# Substitutions in a minibinder against a Streptomyces MpaB family oxygenase

The surface covered by the binder is a largely helical patch on an oxygenase of the MpaB family from Streptomyces. It combines aliphatic and aromatic side chains, which favor nonpolar partners, with arginines that carry positive charge and donate hydrogen bonds. The binder was a three-helix protein of 78 residues that met this patch with its first and third helices.

Target sequence: MGRYSRLREIRRMDPARDCAEILRLMSRYEFPWDFRQGLGVAFLRDYGVPRISVLPDRTQEFERNGQKRYDDTVLFGYEMTAEGFESERAREAARRLNRIHARYRIPNEDYLYVLATTVVGPKRWIDRFGWRPLCPQEVRAMAEAARRTAALMGIAGAPETYEGFEELLD

Starting binder sequence: LSKKVIALSIRLYKVIEEILSDPSDDTEEYISQLKSLLNEAKSMYENASDDDEEDKELLEDMISMMESIIKKLEEKLQ

The two are predicted to dock like this:
Amino acid sequence: MGRYSRLREIRRMDPARDCAEILRLMSRYEFPWDFRQGLGVAFLRDYGVPRISVLPDRTQEFERNGQKRYDDTVLFGYEMTAEGFESERAREAARRLNRIHARYRIPNEDYLYVLATTVVGPKRWIDRFGWRPLCPQEVRAMAEAARRTAALMGIAGAPETYEGFEELLD
Amino acid sequence: LSKKVIALSIRLYKVIEEILSDPSDDTEEYISQLKSLLNEAKSMYENASDDDEEDKELLEDMISMMESIIKKLEEKLQ
Repeated sequence: MGRYSRLREIRRMDPARDCAEILRLMSRYEFPWDFRQGLGVAFLRDYGVPRISVLPDRTQEFERNGQKRYDDTVLFGYEMTAEGFESERAREAARRLNRIHARYRIPNEDYLYVLATTVVGPKRWIDRFGWRPLCPQEVRAMAEAARRTAALMGIAGAPETYEGFEELLD
Repeated sequence: LSKKVIALSIRLYKVIEEILSDPSDDTEEYISQLKSLLNEAKSMYENASDDDEEDKELLEDMISMMESIIKKLEEKLQ
């Protein structure tokens, strides 16, 4: 059946080598609506992070710049995977995001938390509401892409597995 | 973003997290909770001024998400 042809292609791919392409197939063809919904859940969860919610005098500044930062994070996710994580496009996107974040002195652990929500949110949403479960290659590709995003952004301590990212949220 | 909208997003996130992690799938109770939050979000949206563009954008996203989840849960009830 044509419905499962991309799943069969993905199962033959290597998540360590092909994670950007696997994510493009997932987000554009296999789960375009559900992937966006899962990222939306991740976005909602990030508002619960105390340092993002900010102190009273900084709340107004956070609201103006924090909302832009979350929108930029989604955009940077696309930029980092568009031509691969080793591209100049990906490096430039990471530098832009890091300049924005440097203004707020956000601890490494909060960056890890936000990163983990972008992995766990879509995975849990698709498992619950998607038309099929994610295969192991898809799950490993999500974790690998997050690890490579962390490396580009200078975030320390990214786990190697999906389960590691899940533990950061629990 | 106003503090009221942020607080609503946190409440919504907690309900969604329960739905996604609950193996028992108490679908009717989740639908009831989501409908209550949905009504609250719609009221905030209707009362928001034109100067509250960021509030309206987040509220629209939350409303769309809740309507989608409610629809999927109602389909499971058959």

Nothing was tested at the bench: all structures and effects on binding are a model's predictions. At each step, a script made substitutions in the template, meaning the best design up to that point, and the variant was compared with it.

## Step 1: E17L

E17, on the binder's first helix, formed a salt bridge with target R45. Replacing it with leucine was predicted to impair binding severely, and the template was kept.

The variant could not be placed on the target with any confidence. Leucine can neither balance an arginine's charge nor accept its hydrogen bonds, so the salt bridge was probably an important anchor.

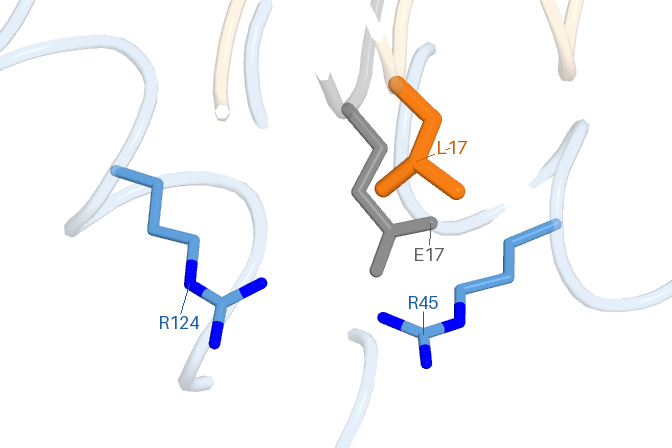
E17L beside target R45 and R124, with the old side chain in gray, the new one in orange and target residues in blue. Only one of the repeated predictions is pictured each time, with dashes for its possible hydrogen bonds; the discussion ignores those that don't recur across predictions.

## Step 2: K3P + I10V + Y13H

On the first helix, K3 made no lasting contact and I10 rested against target G48. Y13 lay across target V41, L44 and R45 and hydrogen-bonded to R45. The combination was predicted to be neutral and was not adopted.

P3 stayed out of the interface, and the shorter V10 only grazed G48. H13 still met L44 and R45, but lost V41 and the hydrogen bond, suggesting that a smaller ring could do much of the tyrosine's work.

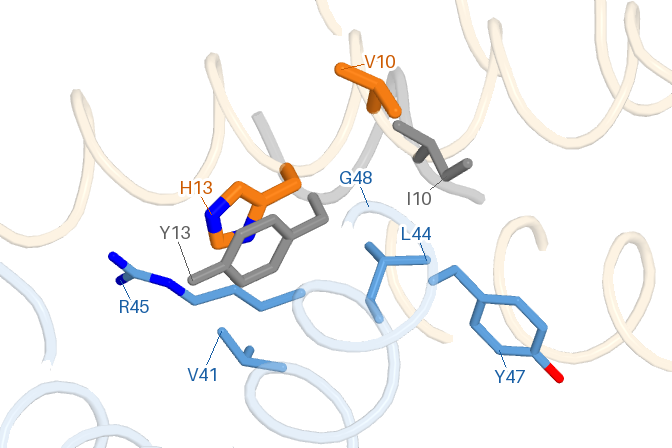
Y13H and I10V near target V41, L44, R45, Y47 and G48.

## Step 3: K76Q

K76, near the end of the binder's third helix, held its positive charge close to target R128. The glutamine variant scored above the template and replaced it.

Q76 formed a hydrogen bond with R128. An uncharged amide can accept a bond from arginine without repelling it, and that exchange probably explains the gain.

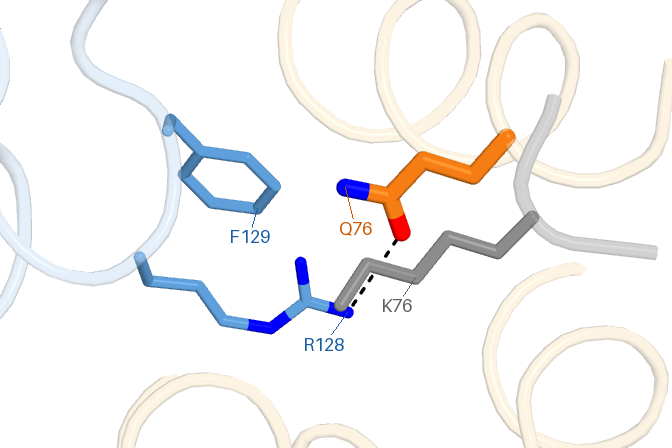
K76Q next to target R128 and F129.

## Step 4: L58V + D61Q + M65I

Along the third helix, L58 touched target Y47, D61 had no regular partner, and M65 covered target G40, V41 and L44. Together the substitutions were predicted to improve binding, and all were carried forward.

V58 still touched Y47, and Q61 reached it with a hydrogen bond. I65 retained V41 and L44, while binder S68 gained a hydrogen bond to target Q37. Glutamine's longer reach or isoleucine's more rigid shape may have helped, but their effects were not separated.

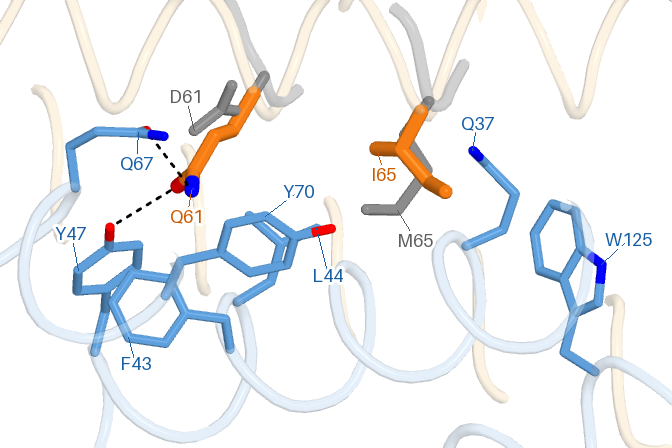
M65I and D61Q among target Q37, F43, L44, Y47, Q67, Y70 and W125.

## Step 5: L20F + S68T + K72R

Binder L20 sat against target R124, W125, R128 and F129. On the third helix, S68 touched target W33 and bonded to Q37, while K72 lay along W33 and F129. The variant scored about level with the template, which stayed in place.

F20 kept the leucine's partners. T68 traded its contacts for W125, and R72 left W33 but gained a salt bridge with target D34 and a hydrogen bond to the F129 backbone. Binder I10 lost G48. Gains and losses may have cancelled.

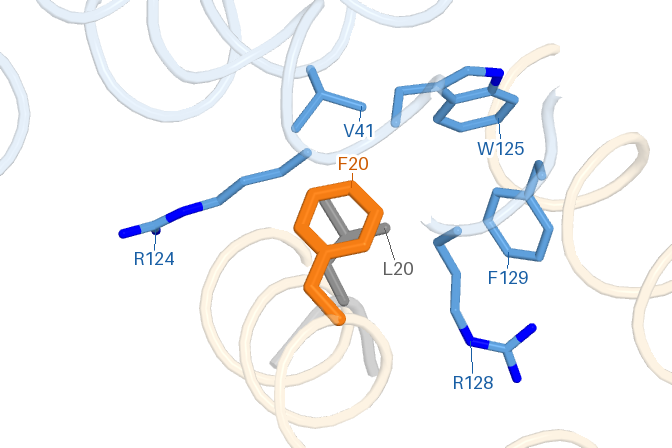
L20F with target V41, R124, W125, R128 and F129.

## Step 6: E17D + I19T + D51L

In this template, binder E17 formed salt bridges with target R45 and R124, and I19 made a backbone hydrogen bond with target R128. D51, in a loop, had no persistent contact. Predicted binding was essentially unchanged, so the substitutions were dropped.

D17 preserved both salt bridges, T19 kept the backbone bond, and L51 remained unengaged. Read alongside step 1, this suggested that negative charge mattered more than side-chain length at position 17.

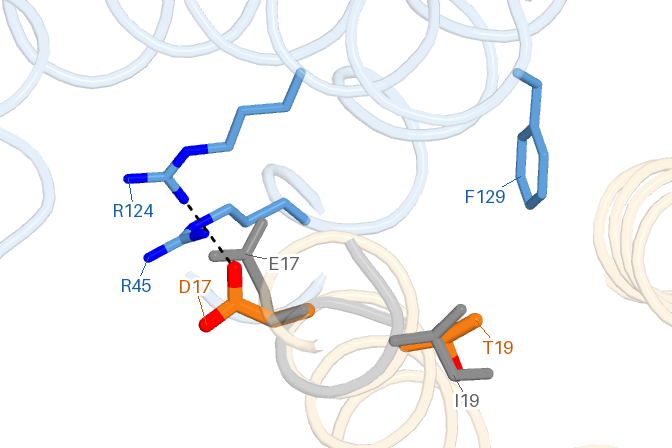
E17D and I19T near target R45, R124 and F129.

## Step 7: L20G + E54L + V58T + L73H

Binder L20 occupied the patch formed by target R124, W125, R128 and F129. On the third helix, E54 touched target E63 and R64, V58 touched Y47, and L73 touched F129. This set was predicted to be strongly deleterious and was discarded.

G20 only brushed R128, and H73 lost F129. L54 moved to target Q67, while T58 stayed at Y47. Binder K72 gained a bond to the F129 backbone, but Q61 and Q76 lost their hydrogen bonds. Stripping nonpolar bulk from around W125 and F129 was a plausible cause, as was glycine's tendency to weaken helices.

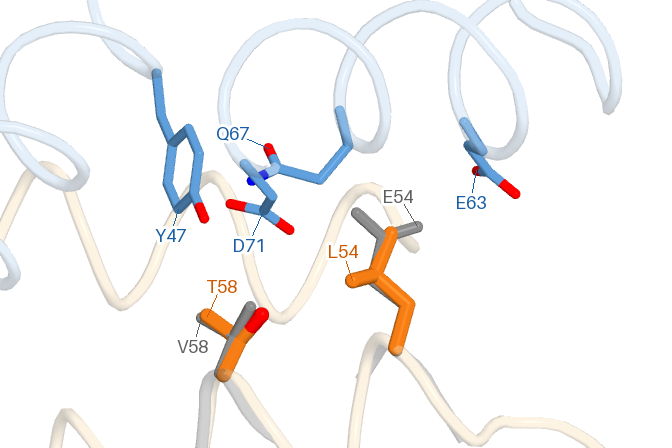
E54L and V58T near target Y47, E63, Q67 and D71, with the old binder superimposed on the new pose.

## Step 8: L20F + T27N + M44L + E53K

Binder L20 again started against target R124, W125, R128 and F129. T27 and M44 on the second helix and E53 on the third had no consistent contacts. The combination was predicted to be beneficial and became the template.

F20 met R124, W125 and R128, and N27 added a hydrogen bond to R128, whose backbone now also bonded to binder Q76. The binder's L44 and K53 made no lasting contact. Closer engagement of R128 may have been responsible. L20F could not be credited alone, especially as it had also appeared in the neutral step 5.

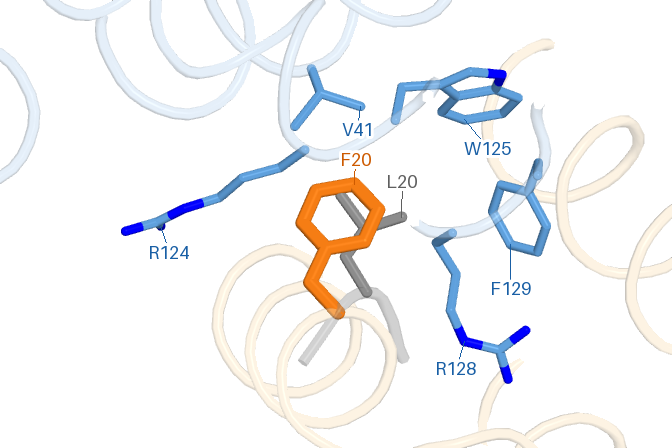
L20F against target V41, R124, W125, R128 and F129.

## Step 9: Q61D + I65M + Q76K

These substitutions restored starting residues on the third helix. Q61 now lay against target F43 and Y70, and I65 against G40 and V41. Q76 bonded to the side chain and backbone of target R128 and touched F129. The variant scored far below the template and was set aside.

D61 had only marginal contact with target Y47, whereas M65 kept its site and added W125. K76 retained the backbone bond but again put like charges together. Binder S68 lost its bond to Q37, and I69 lost F129. Renewed repulsion fitted step 3, although the other reversions may have contributed.

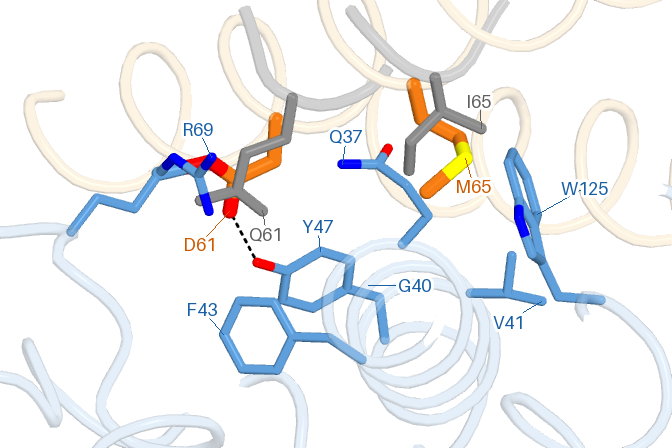
I65M and Q61D among target Q37, G40, V41, F43, Y47, R69 and W125.

## Step 10: E54H + E57N + V58L

Early in the third helix, E54 only skimmed target R69, E57 had no regular partner, and V58 touched target Y47. Binding was predicted to improve, and the template took on all three substitutions.

H54 lay against target E63 and bonded to its backbone, N57 met N65 and G66, and L58 reached G48. On the first helix, S9 gained contact with G48 and a bond to its backbone, and I10 met target P50, although I65 lost G40 on the third. Removing negative charge near E63, or refilling position 58, may have seated this end of the binder more closely.

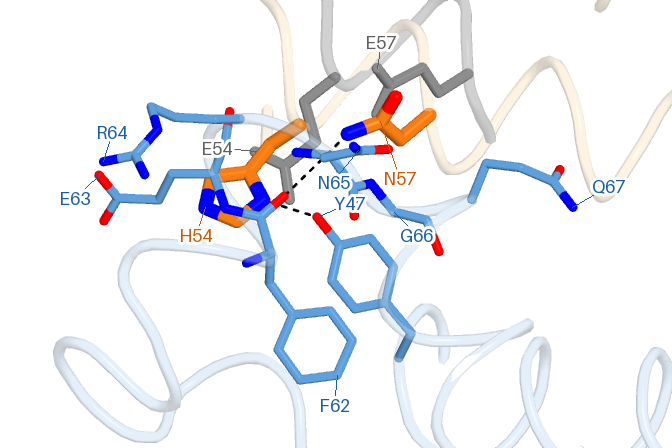
E54H and E57N beside target Y47 and the stretch from F62 to Q67.

## Step 11: S24E + Q61E + L73Q

S24, in a binder loop, lightly touched target R128. Q61 rested on target F43 and bonded to Q67, and L73 covered F129. A large loss of binding was predicted, and the template stood.

E24 found no partner. E61 kept F43 but lost the bond to Q67, and Q73 exchanged F129 for a hydrogen bond to R128. Binder I65 gained target G40 and L44, while S9 and I10 lost G48 and P50. Likely costs were a charge beside F43 and a polar group replacing the leucine at F129.

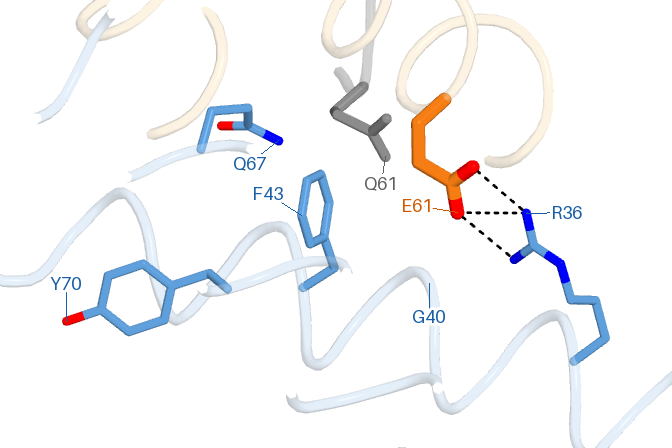
Q61E among target R36, G40, F43, Q67 and Y70.

## Step 12: S24Q

Binder S24 made only glancing contact with target R128 from its loop. Glutamine here was predicted to be neutral, and serine was retained.

Q24 had no stable contact, so the position probably contributed little. This pointed toward Q61E or L73Q as the trouble in step 11, though glutamine did not test the effect of a charge at 24.

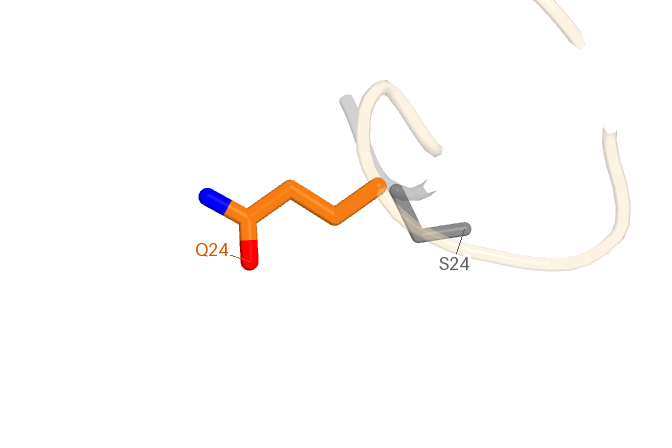
S24Q, with no target residue near enough to be drawn.

## Step 13: K53D + I65F + K72I

On the third helix, K53 now touched target R64, I65 fitted against Q37, V41 and W125, and K72 lay along W33 and F129. The substitutions were predicted to impair binding greatly and were not kept.

D53 lost contact. F65 met target V41, L44 and W125, and I72 met W33, W125 and F129, but binder S9 and I10 lost G48 and P50. A bulky ring at the center may have shifted the binder, although the contacts did not establish a single cause.

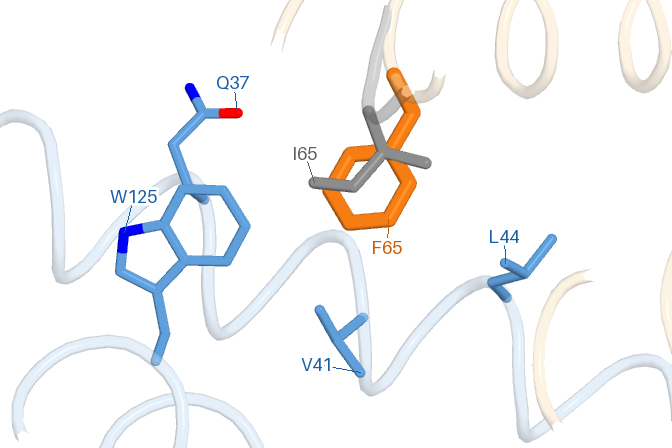
I65F with target Q37, V41, L44 and W125.

## Step 14: H54Y

Binder H54 lay against target E63 and bonded to its backbone. The tyrosine variant scored about the same as the template, so histidine stayed.

Y54 touched E63 and R64 and hydrogen-bonded to target Q60 instead. This edge of the interface apparently had room for either ring.

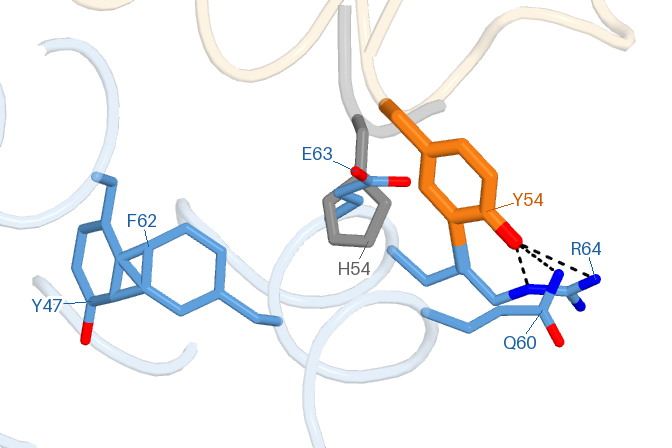
H54Y near target Y47, Q60, F62, E63 and R64.

## Step 15: L1N + I16L + S68K

The binder's terminal L1 grazed target Y47, and I16 on the first helix grazed V41 and L44. S68 sat against target W33 and W125 and bonded to Q37. The variant scored below the template and was dropped.

N1 lost contact, and L16 behaved like isoleucine. K68 kept the bond to Q37 but left both tryptophans. Binder F20 gained F129, while S9 and L58 no longer rested on G48, nor Y13 on target L44. Lysine may have been too long for the space that serine occupied.

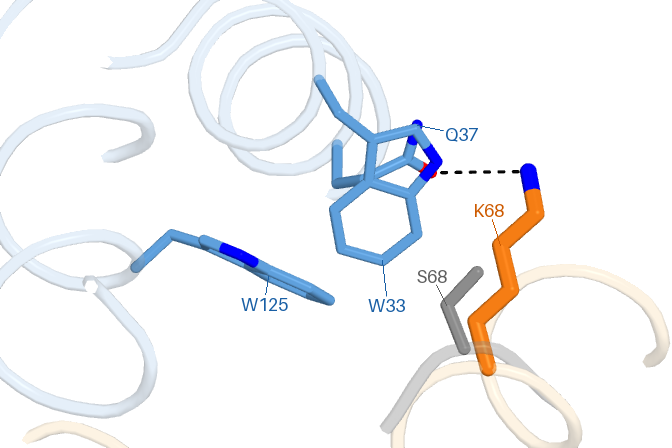
S68K beside target W33, Q37 and W125.

## Step 16: H54E

This substitution returned the starting residue to position 54, where the binder's histidine touched target E63 and bonded to its backbone. It was predicted to be neutral, and the template was unchanged.

E54 still touched E63, without the hydrogen bond. Neither that bond nor the removal of charge at 54 therefore seemed essential, and the gain in step 10 more likely came from E57N, V58L or both.

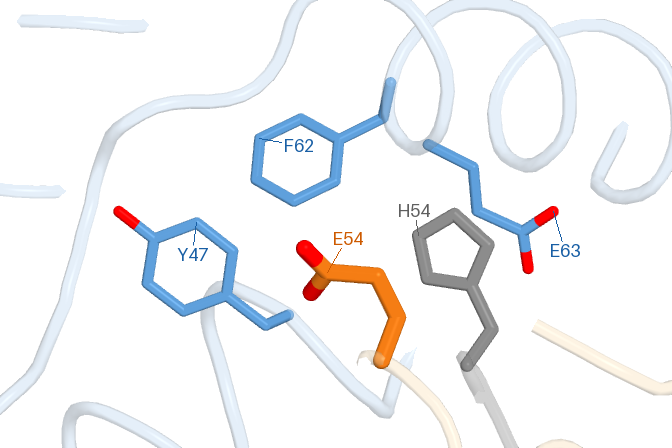
H54E near target Y47, F62 and E63.

## Step 17: I10L + I19T + K72E + Q76D

Binder I10 touched target P50, and I19 touched R128 and made a backbone hydrogen bond with it. K72 lay along target W33 and F129, while Q76 bonded to R128 and touched F129. The set was predicted to be highly deleterious and was not adopted.

L10 and T19 made only faint contact, with G48 and R128 respectively. E72 lost W33, and D76 formed a salt bridge with R128 but left F129. Binder I65 gained G40, but S9 lost G48 and Y13 lost target L44. The new salt bridge apparently could not offset looser packing at both ends of the interface.

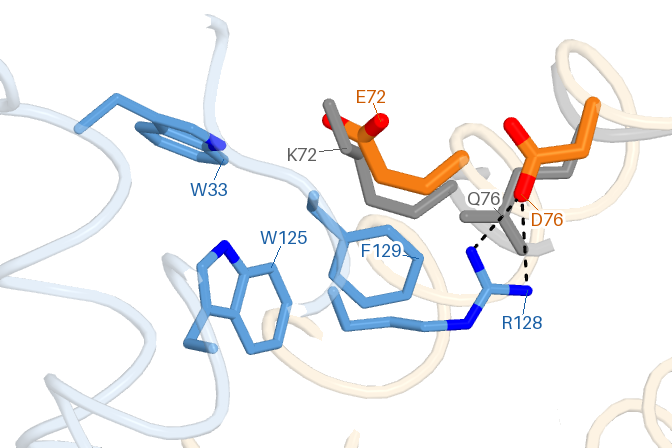
K72E and Q76D with target W33, W125, R128 and F129.

## The resulting design

The best design was the template formed in step 10. It carried L20F + T27N + M44L + E53K + E54H + E57N + D61Q + M65I + K76Q, with position 58 back at leucine. It scored far above the starting binder, and its interface was predicted with confidence.

Final binder sequence: LSKKVIALSIRLYKVIEEIFSDPSDDNEEYISQLKSLLNEAKSLYENASDDDKHDKNLLEQMISIMESIIKKLEEQLQ

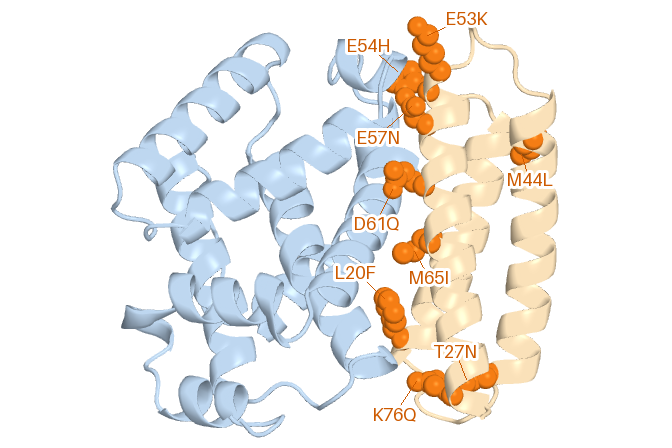
The whole final complex, with the target in pale blue, the binder in pale orange and side chains that differ from the start as orange spheres.

## What the predictions favor on this target

The clearest preferences, each supported by a single substitution, concerned the target's arginines. R45 called for an acidic residue at binder position 17, with aspartate also tolerated in one combination. R128 favored glutamine over lysine at 76, and also bonded to binder I19 and N27.

The remaining preferences were inferred mostly from grouped substitutions. The target's W33, V41, W125 and F129 formed a nonpolar surface, met by binder F20, I65, I69, L73, K72 and the small S68. Leucine or phenylalanine suited position 20. Binder L12, Y13 and M62 covered target L44, and an uncharged Q61 lay on F43 while bonding to Q67. At the far end, binder I6, S9, I10 and L58 fitted around target G48 and P50, and N57 met N65 and G66. Position 54 accepted histidine, tyrosine or glutamate, and position 24 serine or glutamine.

The predictions argued most directly against losing the acid at 17 or placing a positive charge at 76. With less certainty, they disfavored glycine at 20, acids at 61, phenylalanine at 65, lysine at 68 and polar residues at 73. They also gave no support to buying a new salt bridge or hydrogen bond at the cost of existing packing.